The starting design was an 80-residue helical minibinder that sat with its second helix across the strands and neighbouring loops of its target, a DUF3788 family protein from Bacteroidota. All structures and outcomes described here were predicted by computation, and none was tested experimentally.

Target sequence: MNETMLLREKEVIPDDHTLEMAMGIVYPVYHKLMNIIKSEANGLTCQWNYYNDGKAWLMKAVWKKKTVFWLSVWEGYFKVGFFFTEKTITGIHELPISQMIKDSIPDARPVGRLIPLSINVEKTDQTDDLIQLVNYKKHLK

Starting binder sequence: SAEEFFRDLKKRADKLIDFVKNTKQLTVDQIPLTFSFLAYLQEDLDDFVEDNPDEYDIIDEARKLLKELEKVINKKVEFN

The predicted pose of the binder on its target:
Amino acid sequence: MNETMLLREKEVIPDDHTLEMAMGIVYPVYHKLMNIIKSEANGLTCQWNYYNDGKAWLMKAVWKKKTVFWLSVWEGYFKVGFFFTEKTITGIHELPISQMIKDSIPDARPVGRLIPLSINVEKTDQTDDLIQLVNYKKHLK
Amino acid sequence: SAEEFFRDLKKRADKLIDFVKNTKQLTVDQIPLTFSFLAYLQEDLDDFVEDNPDEYDIIDEARKLLKELEKVINKKVEFN
Repeated sequence: MNETMLLREKEVIPDDHTLEMAMGIVYPVYHKLMNIIKSEANGLTCQWNYYNDGKAWLMKAVWKKKTVFWLSVWEGYFKVGFFFTEKTITGIHELPISQMIKDSIPDARPVGRLIPLSINVEKTDQTDDLIQLVNYKKHLK
Repeated sequence: SAEEFFRDLKKRADKLIDFVKNTKQLTVDQIPLTFSFLAYLQEDLDDFVEDNPDEYDIIDEARKLLKELEKVINKKVEFN
């Protein structure tokens, strides 16, 4: 039920109005997050693209040349996806973020040695943890 | 050795090219993964260049390889 992805139509451009309609009560959380990461202090830019293969609009959040996270819209939440390596995943455990996120790190089969960390965002109180992850990813060498 | 680095990079890049070309439709999870895999290869090359700045021929070939990979991925997923 909560696995229904939204923004699947190429012609439905994800402008602010469309995002508000699609996200509903979650939109204020998205809007707050976007304001923080796009601020001068954080400096991320966000790019929405439609991908014919996936038949979905996905957002990429970028700092300089570094992809920080990917975002997709689902019924009742938006999903924020990070990719780390075996070398960089260990620092996540040192961050002051919820244990639930730390426990969600998969013992995943390495695909090009990448470890996905995915967060379903539904509530404003998740924003601080997301910013911790964003800052951690931004400053990885 | 520099030749071992390039052989490994080429093997990984060719594998990704092959995967992209032979996959009928990439899923919503596979698209970010594919781009992230490319980014990882690009970071590995940047590290190699920093440590081996005089390996001009290998660096040039590696850059051409990753540029070709990027084109293949972009063409496959087509922003459209």

On helix 2, binder Ile31, Pro32, Phe35 and Ser36 covered a largely aromatic target surface formed by Tyr51, Leu58, Trp70 and Phe83. Binder Leu33, Phe37 and Tyr40 reached the target loop from Val111 to Leu114, while binder Leu26, Val28, Lys76 and Val77 gathered around the target loop from Asn52 to Gly54. Each variant was made from, and compared with, the best design at that point, termed the incumbent.

The mutation Asp47 to Asn did not move predicted binding. The helix 2 aspartate had no stable contact, and the asparagine only grazed target Lys141. Removing a charge this peripheral apparently mattered little, and the starting design remained the incumbent.

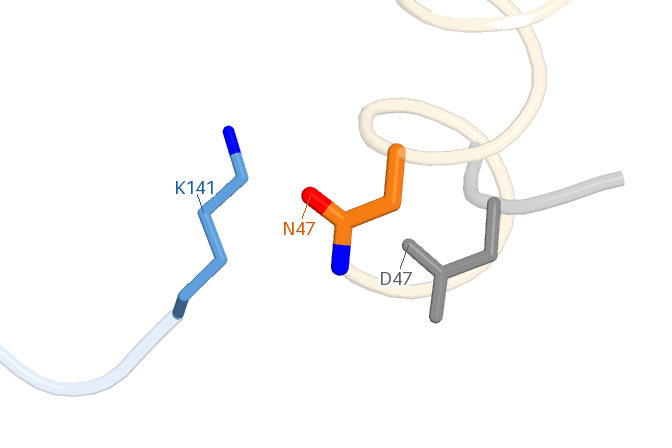
Asp47 to Asn is shown near target Lys141, with the old side chain gray, the new one orange and target residues blue, as in all close-ups. In every panel, a dashed line is a polar contact in that particular model; some don't hold up in repeat predictions, and the text doesn't count them.

The variant combining Leu26 to Tyr, Val28 to Thr and Phe35 to Trp was predicted to bind far worse and was discarded. In the binder loop, Tyr26 still touched target Asp53 but lacked the leucine's backbone hydrogen bonds to Asp53 and Gly54. On helix 2, Thr28 exchanged target Gly54 for Leu58, and Trp35 kept Trp70 but lost Tyr51. Binder Lys76 and Val77 also lost their polar links to the Asn52 loop. A loosened hold on that loop may explain the decline, although no single mutation could be blamed.

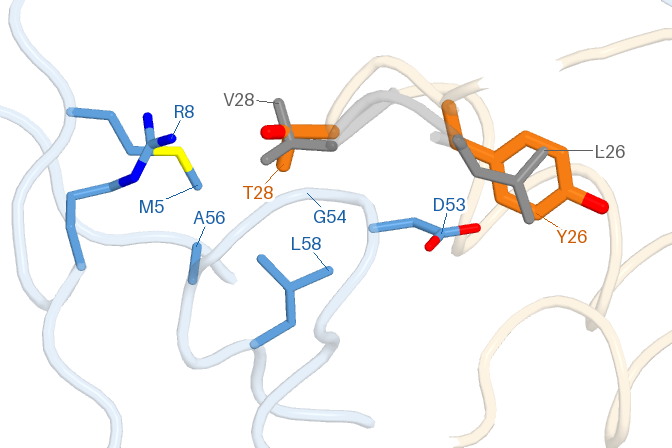
Val28 to Thr and Leu26 to Tyr are shown with target Met5, Asp53, Gly54 and Leu58.

Against the target, the Ile31 to Tyr variant performed far worse than the incumbent in the prediction. The isoleucine had rested against target Tyr51 and Asp53, whereas the variant could not be placed reliably on the target. The site probably suited a compact aliphatic group and lacked room for a phenol ring. Ile31 was kept.

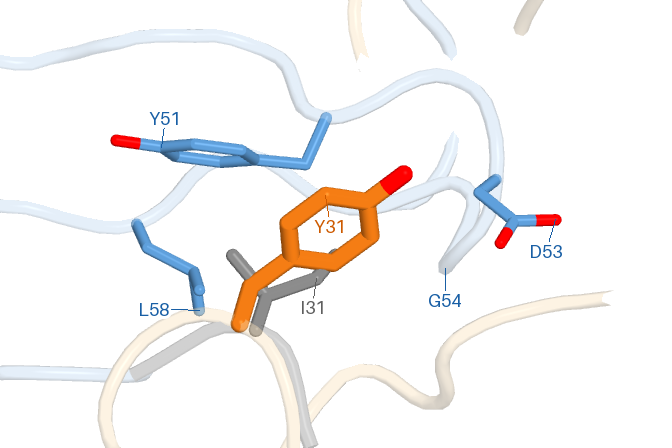
Ile31 to Tyr is shown with target Tyr51, Asp53, Gly54 and Leu58.

Val77 to Ala, on helix 3, left computed binding essentially unchanged. The alanine lost the valine's packing against target Tyr51 but retained the backbone hydrogen bond to Asn52, suggesting that the side chain contributed little. The incumbent stood.

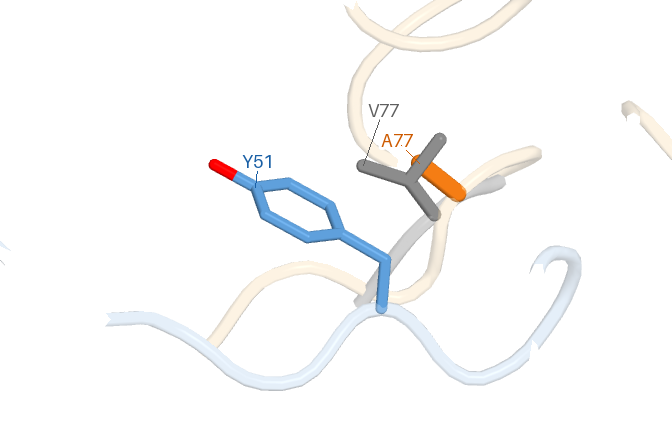
Val77 to Ala is shown beside target Tyr51.

The Phe37 to Asp variant was expected to bind about equally well. The helix 2 phenylalanine had lain against target Gly112, while the aspartate formed a salt bridge with Arg113 and a hydrogen bond to the Leu114 backbone. Elsewhere, binder Glu78 paired with target Lys10, and Val77 lost its bond to Asn52. The new polar contacts may only have repaid the cost of desolvating them, and the mutation was not adopted.

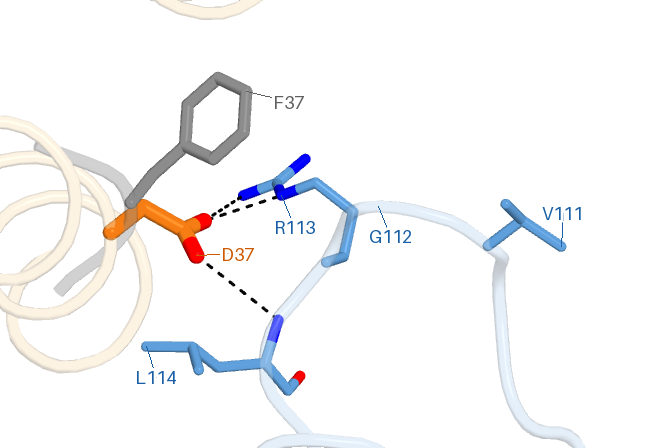
Phe37 to Asp is shown against the target loop from Val111 to Leu114.

The Ala39 to Asn variant outperformed the incumbent in the prediction and replaced it. The alanine, on helix 2, had made no lasting contact. The asparagine lay against target Thr67 and hydrogen-bonded to the backbone of Lys65 and Thr67, and one helical turn away binder Glu43 gained a salt bridge with Lys66. A short amide can both donate and accept hydrogen bonds, which probably suited this stretch of accessible backbone.

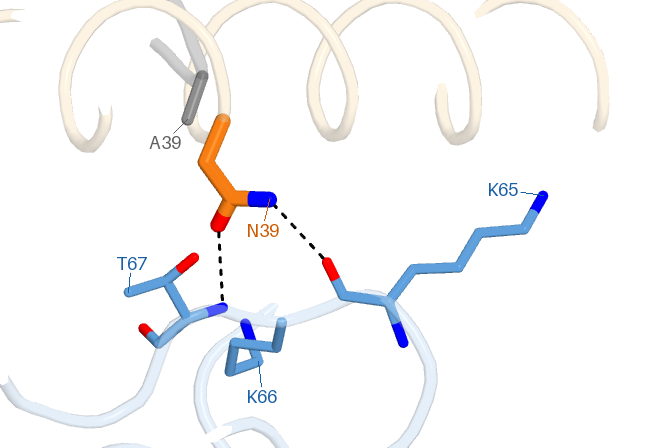
Ala39 to Asn is shown with target Lys65, Lys66 and Thr67.

Together, Thr27 to Ile, Tyr40 to Trp and Asn80 to Asp severely impaired predicted binding and were rejected. In the incumbent, Tyr40 lay among target Phe83, Thr85 and Leu114 and hydrogen-bonded to Lys137 and the Phe83 backbone. Tryptophan, which is larger and has no hydroxyl, lost those bonds and leaned toward Arg113. Binder loop residue 27 brushed target Gly54 in either form, and residue 80 lost its faint contacts with target Asn49, Tyr50 and Trp57. Binder Asn39 no longer packed against Thr67, and Glu43 left Lys66. Helix 2 may have shifted, but the mutations' effects were not separated.

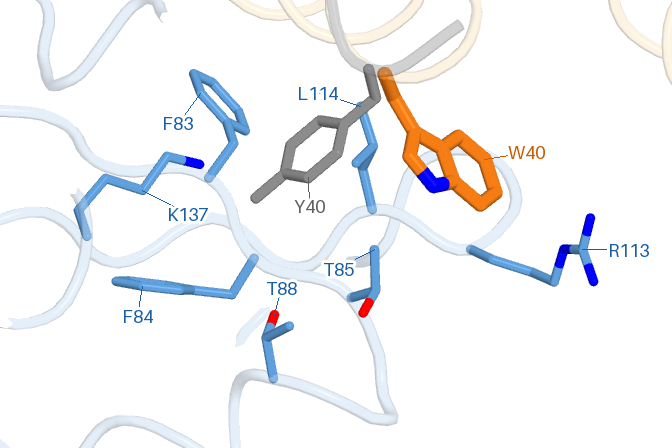
Tyr40 to Trp is shown with target Phe83, Thr85, Arg113, Leu114 and Lys137.

The variant carrying Ile31 to Glu, Phe35 to Met and Tyr40 to Asp was modelled to bind far worse, and it too was dropped. No dependable binding arrangement emerged. The original helix 2 residues had covered target Tyr51, Trp70 and Phe83, and Ile31 had also adjoined Asp53. Placing carboxylates against a largely nonpolar surface, one of them beside a like charge, was plausibly costly, although individual contributions remained unknown.

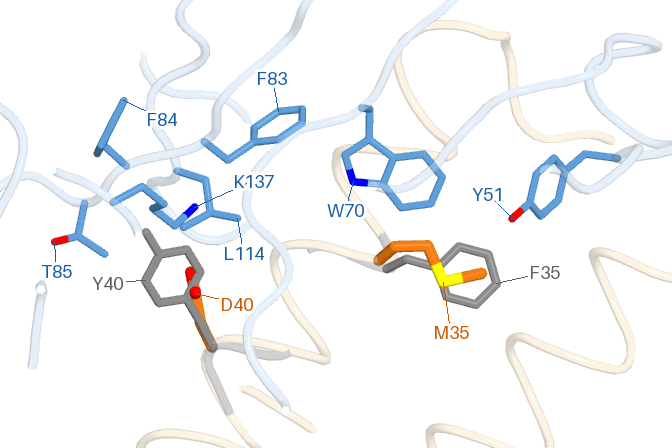
Tyr40 to Asp and Phe35 to Met are overlaid on the incumbent's pose, with target Tyr51, Trp70, Phe83, Thr85 and Leu114.

The Lys76 to Gly variant performed on par with the incumbent in the prediction. The helix 3 lysine had formed a salt bridge with target Asp53, which the glycine scarcely reached. That ion pair thus appeared dispensable, as surface salt bridges often are. The incumbent kept its lysine.

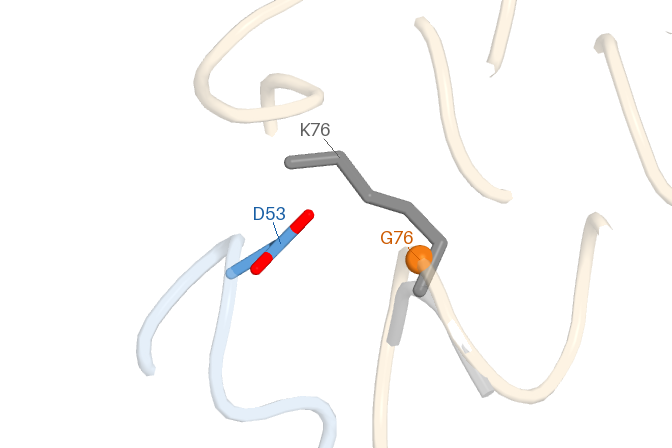
Lys76 to Gly is shown beside target Asp53.

Pro32 to Gln improved predicted binding and was carried forward. The proline had contacted target Leu58, Trp70 and Phe83, and the glutamine retained only the aromatic pair, so the contacts alone did not explain the gain. Glutamine may have lain more favorably along the rings, or its backbone NH may have steadied helix 2.

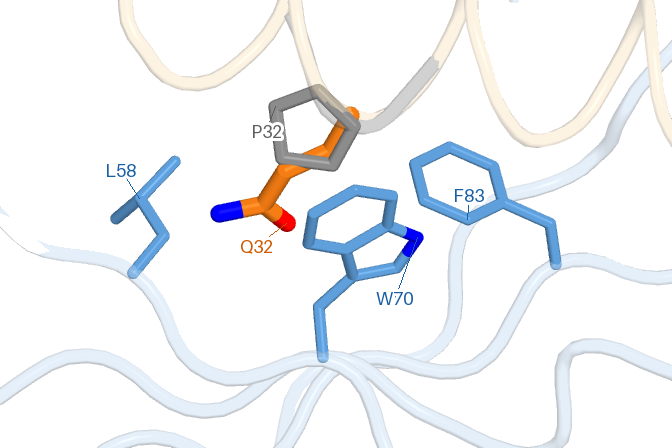
Pro32 to Gln is shown with target Leu58, Trp70 and Phe83.

The Asp8 to Gln variant was expected to bind about as well as the incumbent and was not retained. Neither side chain at this helix 1 position engaged the target consistently.

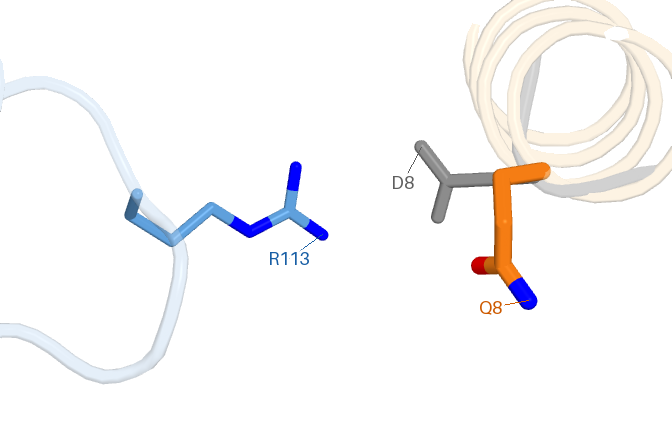
Asp8 to Gln is shown with target Arg113.

Against the target, the Leu33 to Met variant matched the incumbent in the prediction. The methionine preserved the leucine's contacts with target Phe83 and Leu114 but lost Val111. A flexible hydrophobic side chain of similar size apparently served as well, and Leu33 stayed.

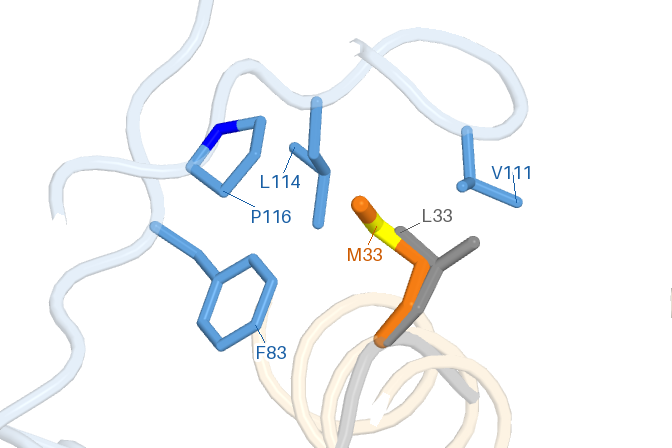
Leu33 to Met is shown with target Phe83, Val111, Leu114 and Pro116.

Val77 to Ile had no clear effect on computed binding and was set aside. The isoleucine still met target Tyr51, but the backbone bond to Asn52 disappeared, as did the salt bridge from binder Lys76 to Asp53. Binder Leu33 and Phe37 gained contacts with target Pro110 and Val111, respectively. As with alanine, side-chain size at position 77 seemed unimportant.

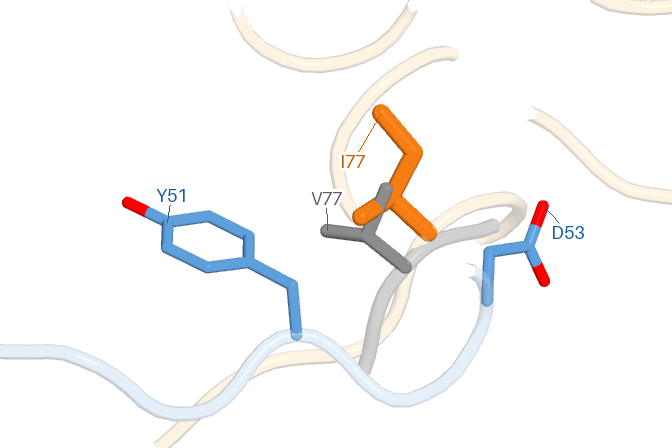
Val77 to Ile is shown with target Tyr51 and Asp53.

The variant combining Arg12 to Asp, Asp47 to Asn and Val77 to Ala was predicted to bind better and became the incumbent. On helix 1, Arg12 had placed a positive charge near target Arg113, and the aspartate turned this into a salt bridge. Asn47 settled against target Lys141, while Ala77 only skimmed Tyr50, Tyr51 and Asn52. Binder Tyr40 lost its hydrogen bonds to target Phe83 and Lys137. The mutations at 47 and 77 had each been neutral in the starting design, making charge complementarity a plausible explanation, but Asp12 was never tested alone and the gain belonged to the set.

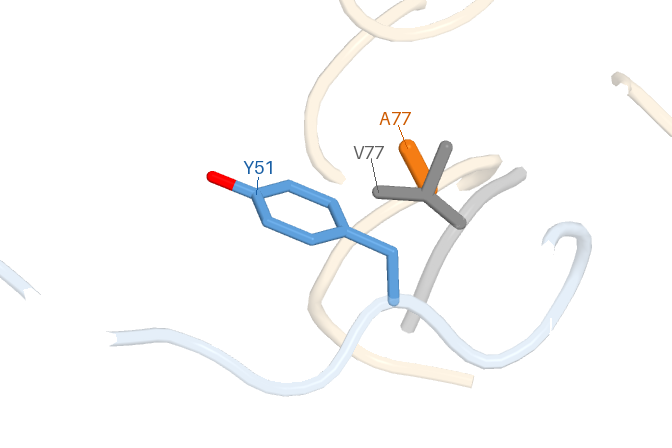
Val77 to Ala, one of this variant's mutations, is shown beside target Tyr51.

The Leu33 to Ile variant performed level with the incumbent in the prediction and was not adopted. Both isomers contacted target Phe83 and Leu114. Together with the methionine result, this suggested that the patch accepted medium hydrophobic side chains of varied shape.

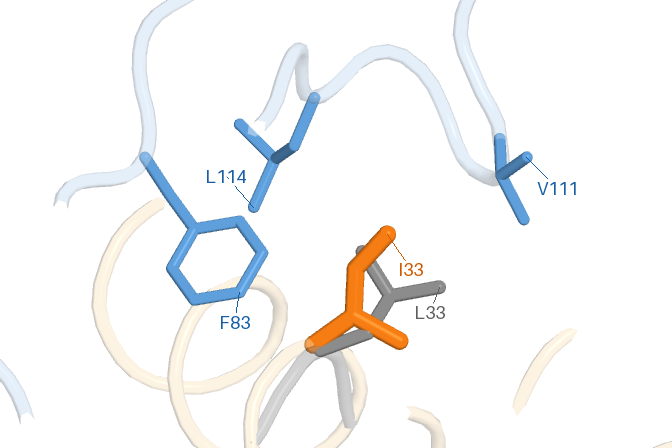
Leu33 to Ile is shown with target Phe83, Val111 and Leu114.

Asp8 to Gln, repeated on the newer incumbent, again left predicted binding unmoved. The aspartate had no persistent partner, and the glutamine made only glancing contact with target Arg113. Asp8 remained.

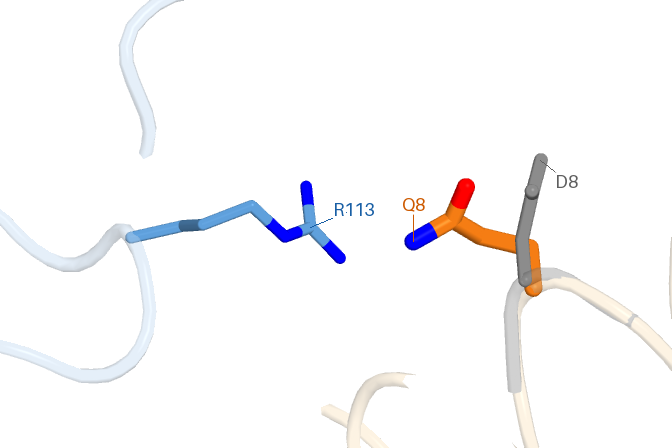
Asp8 to Gln is shown relative to target Arg113.

The Glu78 to Asp variant was modelled to bind about equally well. The helix 3 glutamate had rested against target Tyr51, whereas the shorter aspartate merely brushed Tyr50. The lost contact apparently carried little weight, and the incumbent was unchanged.

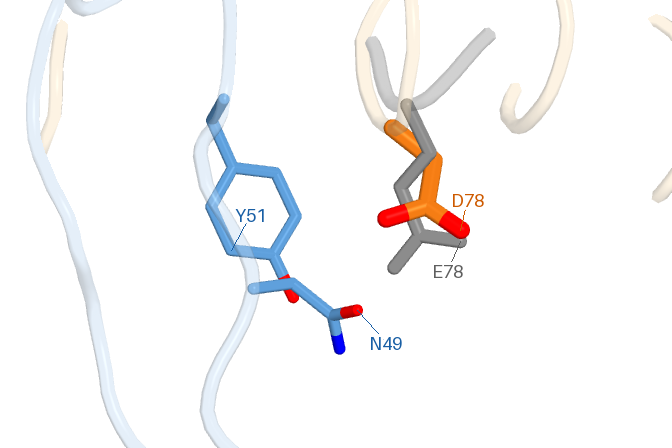
Glu78 to Asp is shown with target Asn49 and Tyr51.

The Tyr40 to Gln variant was on par with the incumbent in the prediction and did not replace it. The tyrosine had by then been contacting target Thr85, Arg113 and Leu114, with a hydrogen bond to Arg113. Glutamine kept only Thr85, and binder Asn47 also lost target Lys141. The aromatic ring therefore seemed inessential in this background, which cautioned against blaming position 40 alone for the earlier declines.

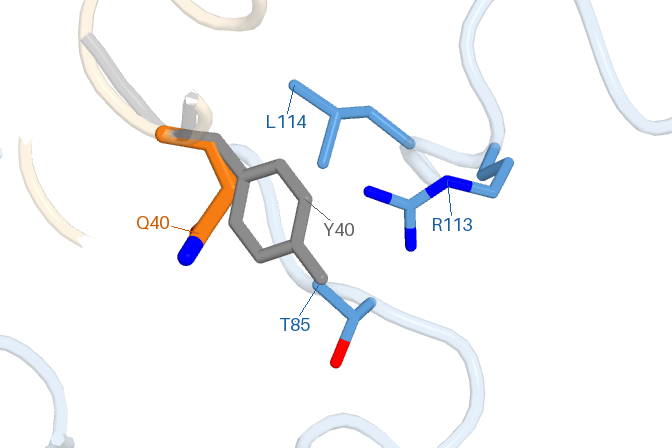
Tyr40 to Gln is shown with target Thr85, Arg113 and Leu114.

Asn47 to Ala made no evident difference to predicted binding, although it removed the contact with target Lys141. This agreed with a peripheral role for position 47, and the asparagine was kept.

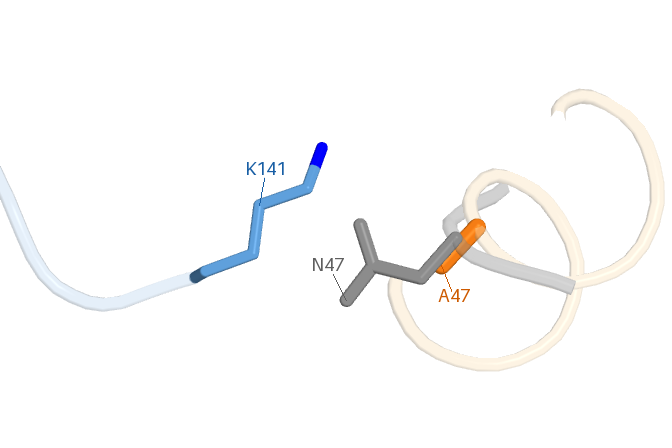
Asn47 to Ala is shown near target Lys141.

The best design overall carried Arg12 to Asp, Pro32 to Gln, Ala39 to Asn, Asp47 to Asn and Val77 to Ala. It was predicted to bind far better than the starting design, with a confidently modelled interface.

Final binder sequence: SAEEFFRDLKKDADKLIDFVKNTKQLTVDQIQLTFSFLNYLQEDLDNFVEDNPDEYDIIDEARKLLKELEKVINKKAEFN

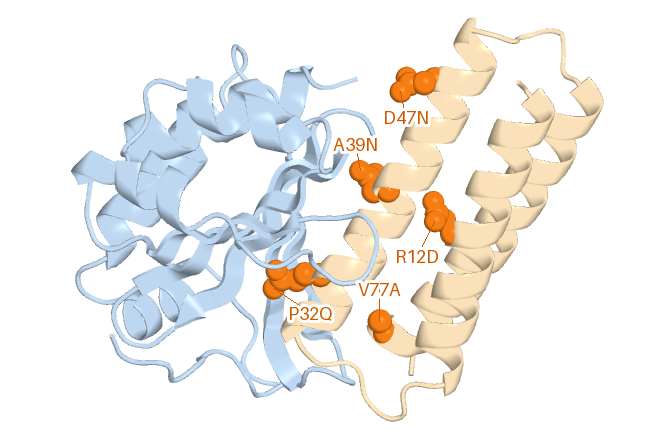
The final complex is shown with the target pale blue, the binder pale orange and the side chains that differ from the start as orange spheres.

Overall, the predictions favored a binder that covered target Tyr51, Trp70 and Phe83 with helix 2 and made polar contacts at the margins. The preferred core had compact, aliphatic Ile31, glutamine rather than proline at 32, and a medium hydrophobic residue at 33. It also retained Phe35 and the Leu26 backbone bond to target Asp53, although neither position was varied alone. At the margins, the predictions favored Asn39 against the backbone of target Lys65 and Thr67, accompanied by Glu43 pairing with Lys66. An acidic residue at 12, facing target Arg113, was part of a favorable combination. Binder positions 8, 37, 47 and 76 to 78 tolerated the substitutions tried, and position 40 accepted glutamine, so added contacts did not guarantee a predicted gain. The changes to avoid were a bulky ring at 31 and combinations that enlarged interface residues such as 26, 35 and 40 or put carboxylates against the aromatic surface.